# Mutating a nanobody against a nitrite reductase small subunit

The target was the small subunit of assimilatory nitrite reductase (NAD(P)H) from Pseudomonadota.

Target sequence: MKDWTAVCSLDELPRLGARRVARARGMPVALFRTGDDRVFALLDRCPHKGGPLSQGIVYGDGVACPLHNQTISLADGHARAPDEGCTPTFACKLEDGRVWLDAEELAAKALDLQAPVAGPCAKAQA

Starting nanobody, numbered sequentially: QVQLQESGGGLVMTGGSLRLSCAVSGRILSISDMAWFRQAPGKEREFVSGMRWGLGTTYSADSVKDRFTISRDKTKNTVYLQMNSLKPEDTAVYYCAANEEIVLEIVTEPDEFDYWGQGTQVTVSS

Modelled complex:
């Protein structure tokens, strides 16, 4: 069950860019805005070496990691072939000019991911 | 690179009103939260009232929530503090503060703010 909380307005996000949302526990969430004004949320951590995805280059529906230029799909957090790995996603929506995240996920999801996560993404992690 | 300039302080009688202004310049698009703090002689700087810049959500310390109102004018890049029913214990230097990071919880501690104005004196006489 989703417990939506507004975290910012859309105009606070750069188009084709990102902004970090800090959490009391766990790594920040990277909040992305595409060129066509869709919003996505991923843990601010590249799956290979842990680089901050919020500093990556947003391209189409993906973001290129700033450390190793790996492209991560914004919708599902999966590295695109030939790279492997995934980054946790956070439920995210745009409504009434505001960007909403699930407060339950923010409190509990991906709190202890310190090491890079490499390898094929698990099919059932959604 | 964000500059904050307070104005509107002065001497006022008990029961009176003042409106403080905080003009924001520089890299305005990087601001997330803004707040007013105050510091009376011999006391630590304390939170008065704050707001989410983009969302417009406001919050105030219990001691002032019935008398003080924070607001903003996005076209003027200005935050206001309307102070009504002033008491001698409201005498202090009032500071405007801002931070860049989007946070999920209310930000009320001085060390959580990145930018500060120089302060404006408010003196409430009996």
């Amino acid at each position: 069950m989703k417990d939506w909380t507004a975290v910012c307005s859309l105009d606070e996000l750069p188009r084709l860019g990102a902004r970090r949302v800090a959490r009391a526990r766990g790594m920040p969430v990277a909040l992305f805005r595409t060129g066509d004004d869709r919003v996505f949320a991923l843990l601010d951590r590249c799956p290979h070496k842990g680089g901050p995805l919020s500093q990556g280059i947003v391209y189409g529906d993906g973001v290129a990691c700033p450390l190793h230029n790996q492209t991560i799909s914004l919708a599902d957090g999966h590295a695109r072939a030939p790279d492997e790995g995934c980054t946790p996603t956070f439920a995210c929506k745009l409504e009434d000019g505001r960007v909403w995240l699930d407060a339950e996920e923010l409190a509990a999801k991906a709190l202890d991911l310190q090491a890079p996560v490499a390898g094929p993404c698990a099919k059932a992690q959604a | 690179q964000v500059q904050l300039q307070e104005s509107g302080g002065g001497l006022v009688m008990t029961g009176g009103s003042l409106r403080l202004s905080c003009a924001v310049s520089g890299r305005i698009l990087s601001i997330s939260d803004m707040a007013w703090f105050r510091q009376a002689p011999g006391k630590e700087r304390e939170f008065v009232s704050g707001m989410r810049w983009g969302l417009g959500t406001t919050y105030s310390a219990d001691s002032v929530k019935d008398r003080f109102t924070i607001s903003r004018d996005k076209t003027k890049n200005t935050v206001y503090l309307q102070m009504n029913s002033l008491k001698p214990e409201d005498t202090a230097v009032y500071y405007c503060a801002a931070n860049e990071e989007i946070v999920l919880e209310i930000v009320t501690e001085p060390d959580e703010f990145d930018y500060w104005g120089q302060g404006t004196q408010v003196t409430v006489s009996s």

All structures here were modeled, and every effect on binding was computed from them rather than measured.

## Candidate 1: p.Ser32Asn/p.Gly54Gln/p.Leu55Arg/p.Glu100Gln

Predicted binding was much weaker than for the starting nanobody, which remained the reference, the best design so far. Binder Leu55, in CDR2, had rested against target Ala6, Val7, Cys8 and Arg98. Arginine there may have suited neither the nonpolar patch nor the nearby positive charge. The candidate could not be placed reliably on the target, however, so its new contacts were unknown.

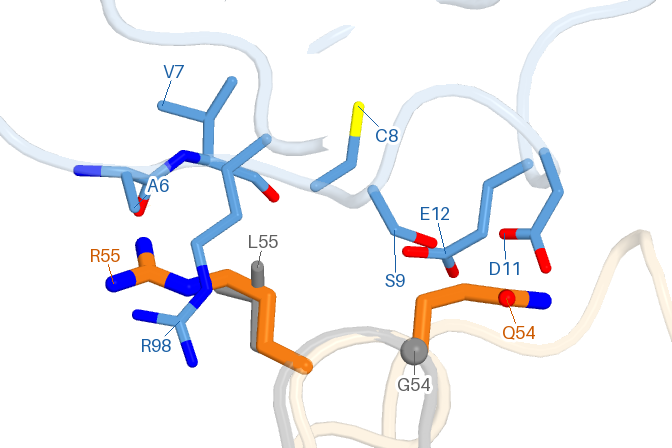
Mutations p.Leu55Arg/p.Gly54Gln are overlaid on the reference pose near target Cys8, Glu12 and Arg98, with old side chains gray, new ones orange and target residues blue. Each close-up shows one of several predicted models, with close polar atoms joined by dashes; the text goes by what most predictions agree on, which may be fewer bonds.

## Candidate 2: p.Gly54Val/p.Leu55Val/p.Glu101Asn

Computed binding went down sharply, and no dependable complex emerged. In the reference, binder Gly54 grazed target Ser9 and Glu12, while binder Glu101 lay against target Ala22. Two adjacent β-branched valines could have strained CDR2, and the shorter side chain at 55 might not have reached leucine's patch.

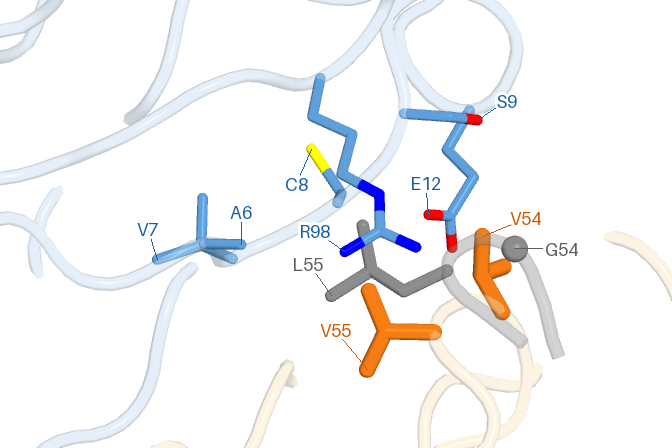
Mutations p.Leu55Val/p.Gly54Val appear with target Val7, Cys8, Glu12 and Arg98.

## Candidate 3: p.Arg52Lys/p.Glu101Ala/p.Ile102Phe

This combination was predicted to be advantageous and became the reference. In CDR3, Ile102 had contacted target Cys8, Arg19 and Val21. Phe102 kept those partners, added target Val7, Glu12 and Leu13, and extended the backbone-to-backbone hydrogen bonding from target Ala22 to Arg20 as well. Binder Ala101 only brushed the target, and position 52 made no lasting contact before or after.

Elsewhere, binder Leu29 settled against target Glu12, to which binder Gly54 gained a backbone hydrogen bond. Binder Leu104 exchanged target Val21 and Arg23 for Thr5, and binder Ser30 lost its backbone bond to target Arg19. The larger ring plausibly filled a mostly nonpolar site better, although its effect was not isolated.

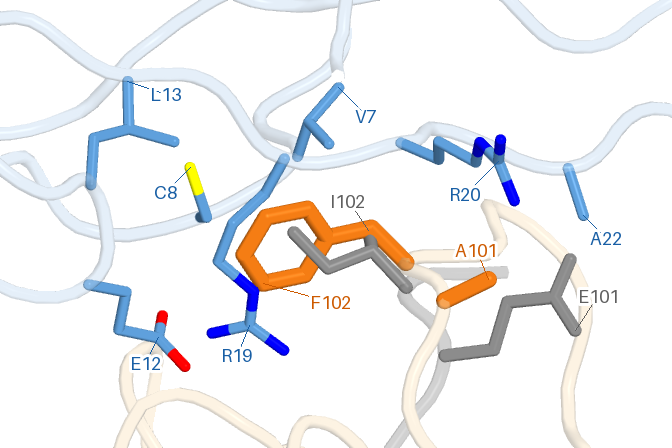
Mutations p.Ile102Phe/p.Glu101Ala appear with target Val7, Leu13, Arg19 and Ala22.

## Candidate 4: p.Leu29Trp/p.Ile31Gln/p.Phe102Ile

These mutations were predicted to be very damaging, and the model gave no trustworthy placement. Restoring isoleucine at 102 removed the broadly contacting ring. In CDR1, Leu29 and Ile31 had both made backbone hydrogen bonds to target Arg19, and bulky tryptophan or polar glutamine might have shifted that loop.

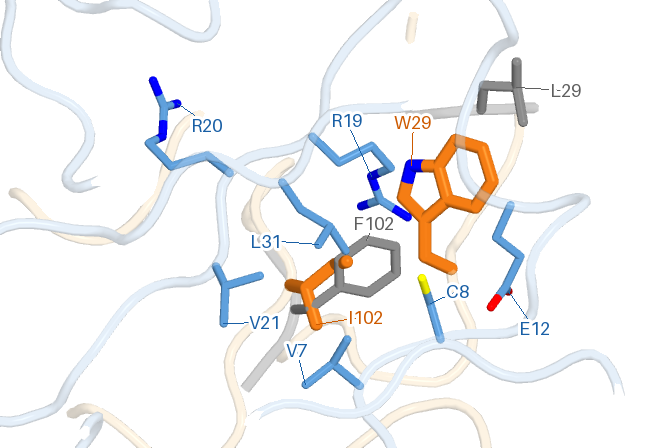
Mutations p.Phe102Ile/p.Leu29Trp are shown beside target Val7, Glu12, Arg19 and Val21.

## Candidate 5: p.Gly54Ala/p.Leu55Gly/p.Phe102Asp/p.Leu104Ala

Predicted binding was far weaker, with the bound position unresolved. Three hydrophobic side chains disappeared together, including that of binder Leu104, which had covered target Thr5, Val7, Ala103 and Leu106. Less nonpolar surface was available to bury, and aspartate at 102 would probably have paid a price for shedding water.

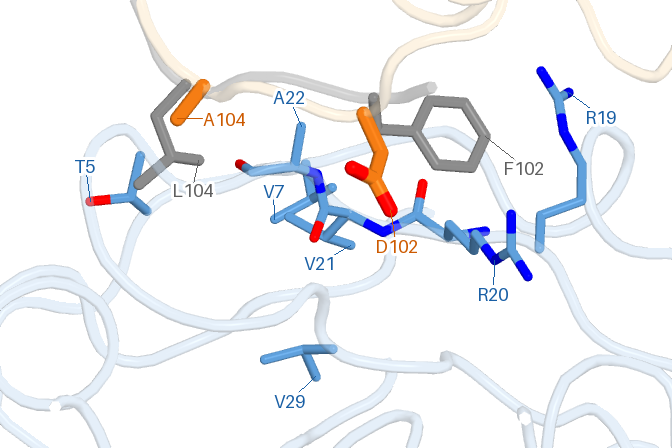
Mutations p.Phe102Asp/p.Leu104Ala are overlaid on the reference pose near target Thr5, Val7 and Val21.

## Candidate 6: p.Ile31Ala/p.Met34Leu/p.Glu109Asp

Computed binding dropped steeply, leaving no reliable complex. Binder Met34 and Glu109 had made no persistent target contact, and binder Ile31 had bonded to target Arg19 through backbone atoms, which alanine also has. The contacts did not explain the loss, though altered loop support was one possibility.

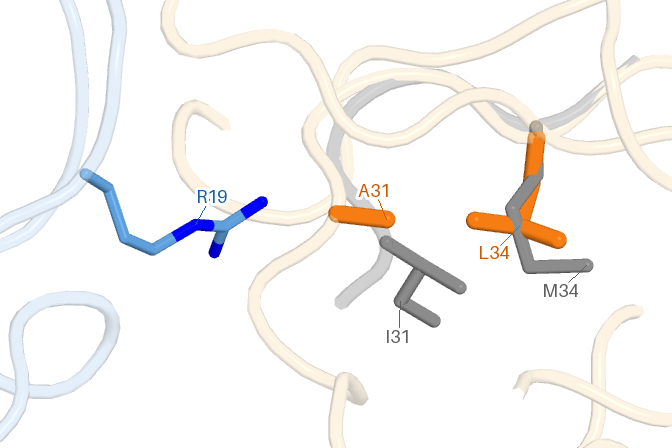
Mutations p.Ile31Ala/p.Met34Leu are overlaid on the reference pose with target Arg19.

## Candidate 7: p.Gly54Asp/p.Leu55Thr/p.Phe102Leu/p.Leu104Met

The set was predicted to be very harmful, and its contacts could not be assigned. Binder Gly54 had hydrogen-bonded to target Glu12, so aspartate risked bringing two negative charges together. Smaller side chains at 55 and 102 may also have loosened the packing around target Val7 and Cys8.

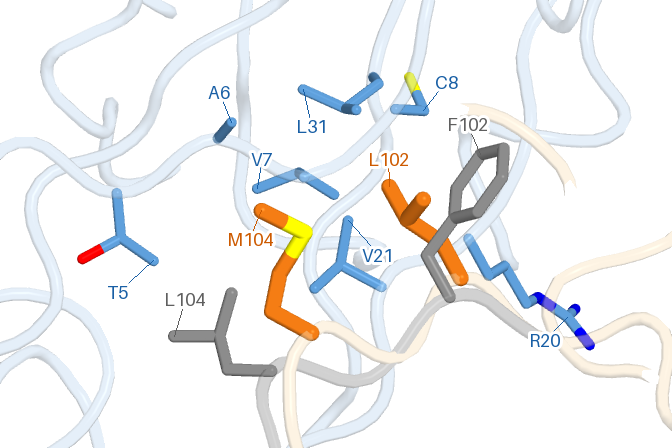
Mutations p.Phe102Leu/p.Leu104Met are set on the reference pose beside target Thr5, Val7, Cys8 and Val21.

## Candidate 8: p.Ser30Tyr/p.Ile31Glu/p.Leu55Met/p.Val103Met

Much weaker predicted binding followed, without a convincing bound arrangement. Binder Ser30 and Val103 had only skimmed target Arg19 and Ala22, respectively. Glutamate at 31 might have attracted that arginine, but no net benefit appeared. Crowding in CDR1, or flexible methionine replacing the packed Leu55, could have contributed.

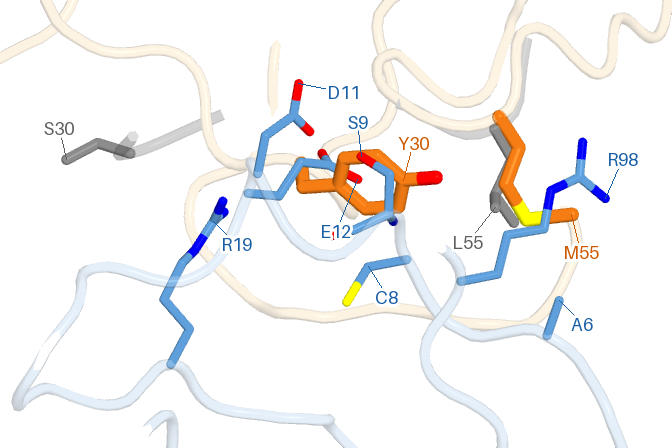
Mutations p.Leu55Met/p.Ser30Tyr are overlaid on the reference pose near target Cys8, Arg19 and Arg98.

## Candidate 9: p.Leu29Tyr/p.Ile31Gln/p.Ser32Tyr/p.Leu55Trp

Computed binding fell far below the reference, and the candidate's placement was uncertain. The three original CDR1 residues had clustered around target Glu12 and Arg19, while binder Leu55 lay on the strand bearing target Val7. Three new aromatic rings may have demanded more room than these surfaces offered.

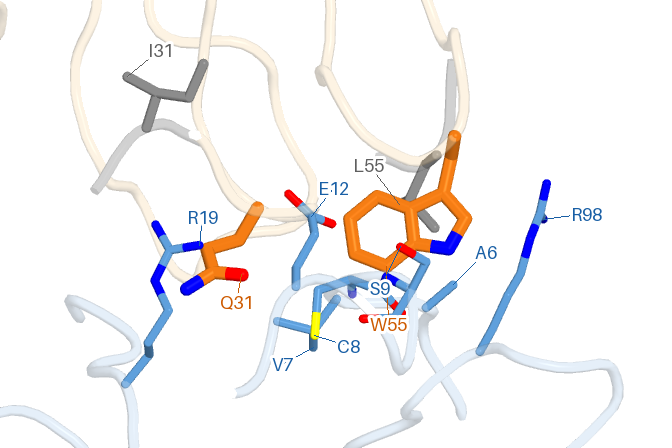
Mutations p.Leu55Trp/p.Ile31Gln are set on the reference pose beside target Val7, Arg19 and Arg98.

## Candidate 10: p.Ile31Pro/p.Leu55Phe

Predicted binding was stronger, and both mutations entered the reference. Binder Phe55 covered the same target residues as leucine had: Ala6, Val7, Cys8 and Arg98. In CDR1, positions 29 and 31 lost their backbone hydrogen bonds to target Arg19, while binder Ser30 gained a backbone bond and further hydrogen bonding to it. Binder Leu104 lost contact with target Ala103.

Proline restricts backbone rotation and may have held CDR1 in a shape that presented Ser30 well, but the pair's contributions were not separated.

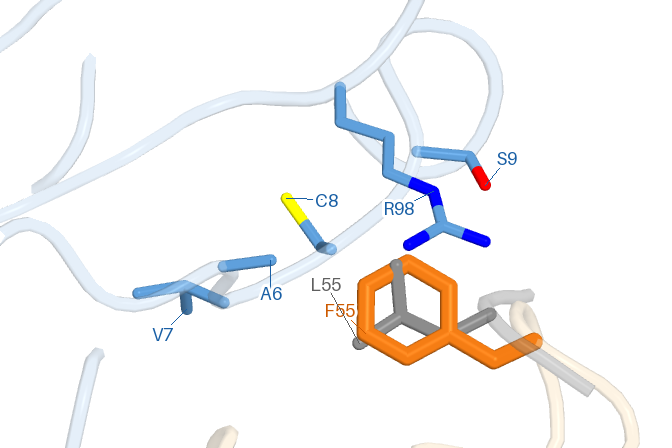
Mutation p.Leu55Phe appears with target Ala6, Val7, Cys8 and Arg98.

## Candidate 11: p.Pro31Tyr/p.Phe55Thr/p.Val103Leu

This trio was predicted to be highly damaging and yielded no credible complex. Small, polar threonine probably covered the target strand less well than binder Phe55 had. Binder Pro31 and Val103 had touched the target only lightly, although losing proline could have loosened CDR1.

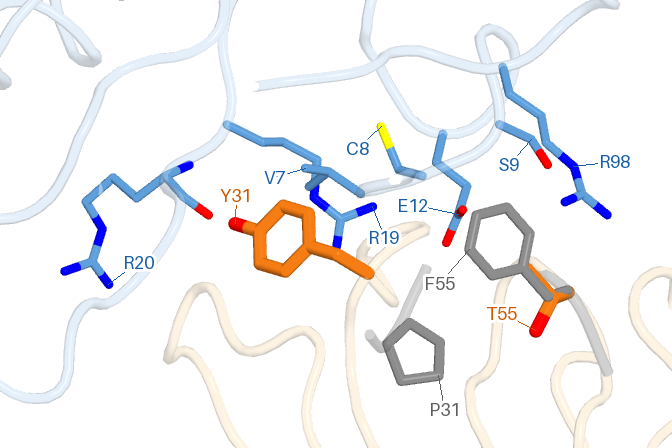
Mutations p.Phe55Thr/p.Pro31Tyr are overlaid on the reference pose near target Val7, Arg19 and Arg98.

## Candidate 12: p.Ser30Tyr/p.Ser32Gln/p.Glu100Ala/p.Phe102Lys

Computed binding went down greatly, and the new interface remained undefined. Lysine at 102 would have brought a charge among target Val7, Leu13 and Val21, close to the positive Arg19, a likely mismatch. Tyrosine could also have disrupted the hydrogen bonding between binder Ser30 and that arginine.

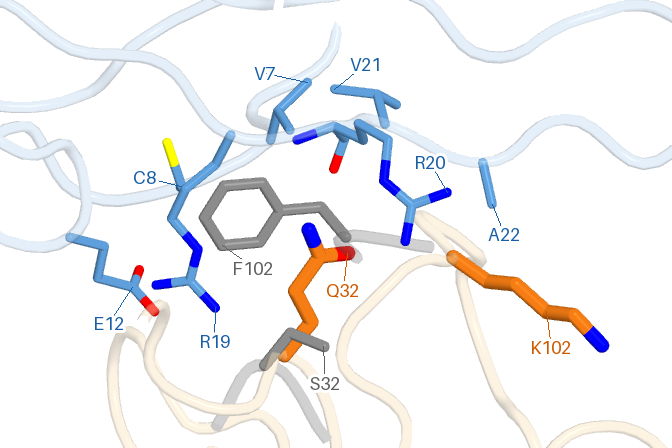
Mutations p.Phe102Lys/p.Ser32Gln are set on the reference pose beside target Val7, Glu12, Arg19 and Val21.

## Candidate 13: p.Leu29Ile/p.Phe55Tyr/p.Phe102Leu/p.Val103Leu

Although chemically conservative, these mutations were predicted to be very harmful. Binder Leu29 had lain against target Glu12, Leu13 and Pro14, but the new contacts could not be modeled with confidence. Changed branching at 29, an added hydroxyl at 55 or the missing ring at 102 could each have spoiled the fit.

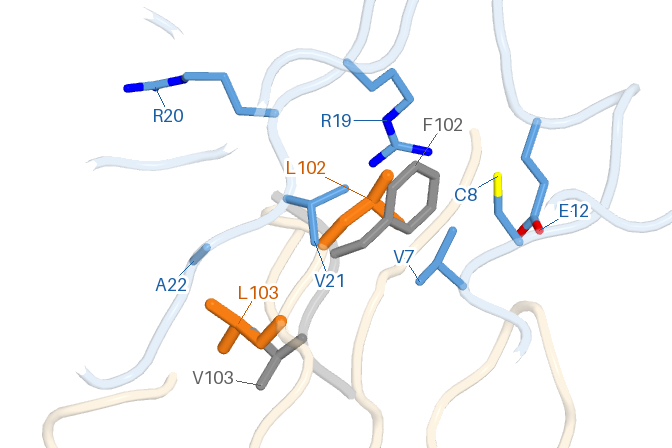
Mutations p.Phe102Leu/p.Val103Leu are shown beside target Val7, Val21 and Ala22.

## Candidate 14: p.Met34Ile/p.Phe55Leu/p.Glu100Trp/p.Ile106Pro

Computed binding went up, making this candidate the reference. Leucine returned to 55 with unchanged partners, and binder Trp100 kept the backbone hydrogen bond that glutamate had made to target Arg19. Binder positions 34 and 106 remained without stable target contacts.

Binder Leu29 gained packing against target Arg19, and binder Leu104 regained target Ala103, while binder Ser30 kept only its backbone bond to the arginine. These small shifts did not clearly explain the gain. The new residues may have acted indirectly by supporting the loops.

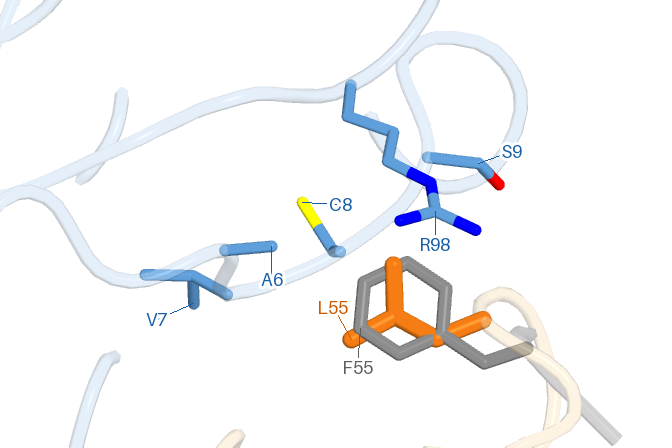
Mutation p.Phe55Leu appears with target Ala6, Val7, Cys8 and Arg98.

## Candidate 15: p.Leu29Arg/p.Ser32Glu/p.Gly54Gln/p.Ala101Val

Predicted binding became much weaker, with no secure placement. Binder Leu29 had rested on target Pro14 and Arg19, and binder Ser32 had grazed target Glu12 and Arg19. Arginine at 29 and glutamate at 32 each risked meeting a like charge, while glutamine at 54 may have crowded CDR2.

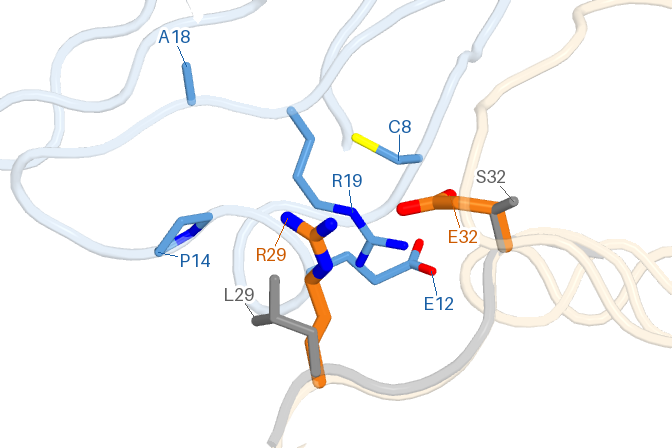
Mutations p.Leu29Arg/p.Ser32Glu are overlaid on the reference pose near target Glu12, Pro14 and Arg19.

## Candidate 16: p.Gly54Thr/p.Leu104Ile

The pair was predicted to be strongly damaging. Binder Thr54 pressed against target Cys8 and Glu12 but lacked glycine's backbone hydrogen bond to the latter. Binder Ile104 retained target Thr5, Val7 and Leu106 while losing Ala103, and the binder's unchanged Phe102 lost target Glu12 and Leu13. A side chain at 54 may have pushed the surfaces out of register, although the branching at 104 could also have mattered.

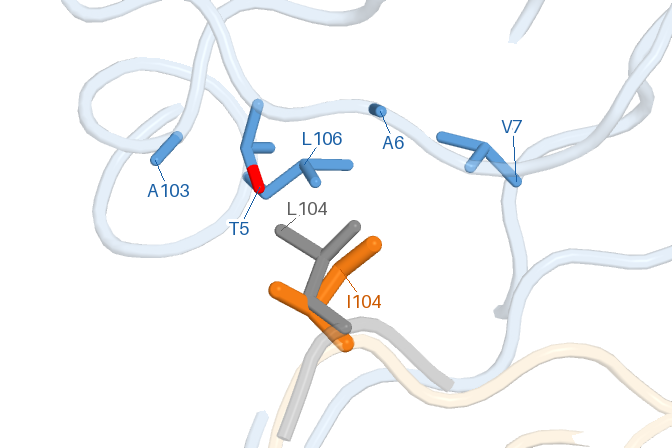
Mutation p.Leu104Ile is shown beside target Thr5, Val7, Ala103 and Leu106.

## Candidate 17: p.Pro31Ile/p.Val103Lys

Computed binding went down by a wide margin. Binder Ile31 recovered a backbone hydrogen bond to target Arg19, but binder Ser30 lost its own, and binder Leu29 left target Pro14 and Arg19. Binder Lys103, like valine, scarcely met target Ala22. The pattern suggested that proline helped position its neighbors, though a cost from lysine could not be excluded.

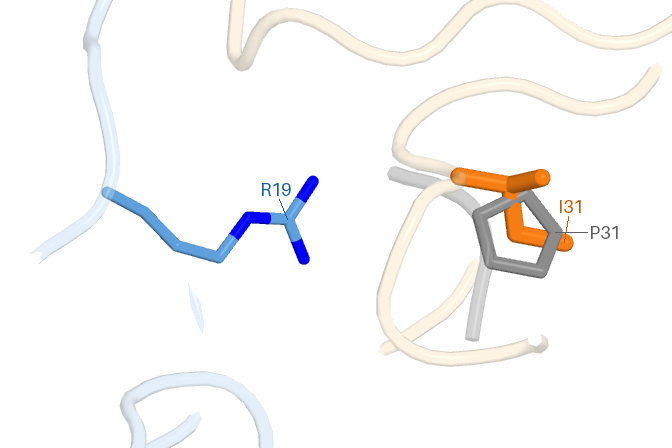
Mutation p.Pro31Ile appears with target Arg19.

## Candidate 18: p.Leu29Gln/p.Pro31Thr/p.Leu55Phe/p.Trp100Phe

Predicted binding was far weaker, and no dependable complex was obtained. Phenylalanine at 55 had been accommodated earlier, and binder Trp100 had bonded to the target through its backbone. Suspicion therefore leaned toward the loss of Leu29's nonpolar packing and Pro31's rigidity in CDR1, although tryptophan might have had a structural role.

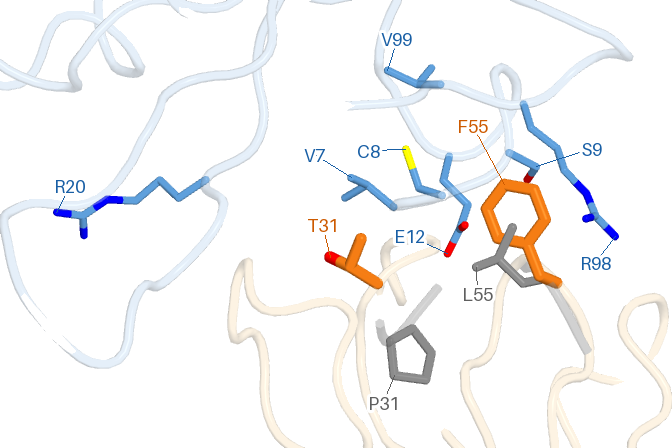
Mutations p.Leu55Phe/p.Pro31Thr are set on the reference pose beside target Val7, Cys8, Glu12 and Arg98.

## The final design and what the predictions favored

Candidate 14 was the best overall, with a confidently modeled interface and much stronger predicted binding than the starting nanobody. It carried p.Ile31Pro/p.Met34Ile/p.Arg52Lys/p.Glu100Trp/p.Glu101Ala/p.Ile102Phe/p.Ile106Pro.

Final sequence: QVQLQESGGGLVMTGGSLRLSCAVSGRILSPSDIAWFRQAPGKEREFVSGMKWGLGTTYSADSVKDRFTISRDKTKNTVYLQMNSLKPEDTAVYYCAANWAFVLEPVTEPDEFDYWGQGTQVTVSS

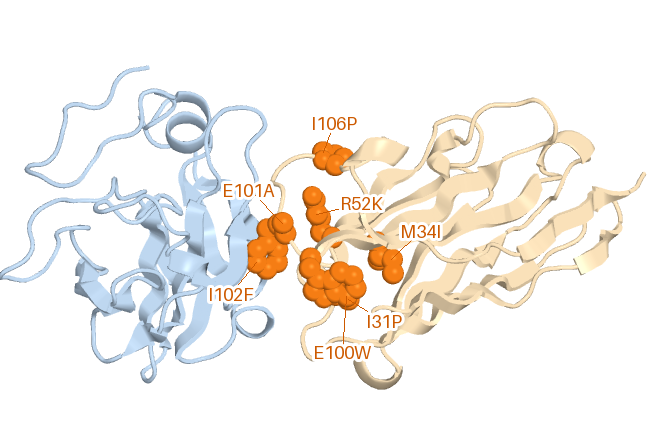
The final complex is shown with the target pale blue, the binder pale orange and side chains differing from the start as orange spheres.

The predictions favored hydrophobic binder side chains around the target strand from Thr5 to Cys8. These were leucine or phenylalanine at 55, phenylalanine at 102 reaching across to target Leu13 and Val21, and leucine at 104 extending to the target helix at Ala103 and Leu106. Leucine at binder position 29 added packing on target Pro14 and Arg19.

Backbone hydrogen bonds completed the interface, joining binder Ser30 and Trp100 to target Arg19, binder Gly54 to target Glu12, and binder Phe102 to target Arg20 and Ala22. Proline at 31 and glycine at 54 appeared to suit the required loop shapes.

The predictions disfavored combinations that put charged or small polar residues at the hydrophobic positions, added any side chain at binder position 54, or enlarged the binder's Ser30 or Ser32. Because every candidate carried several mutations, these preferences remained inferences about individual positions.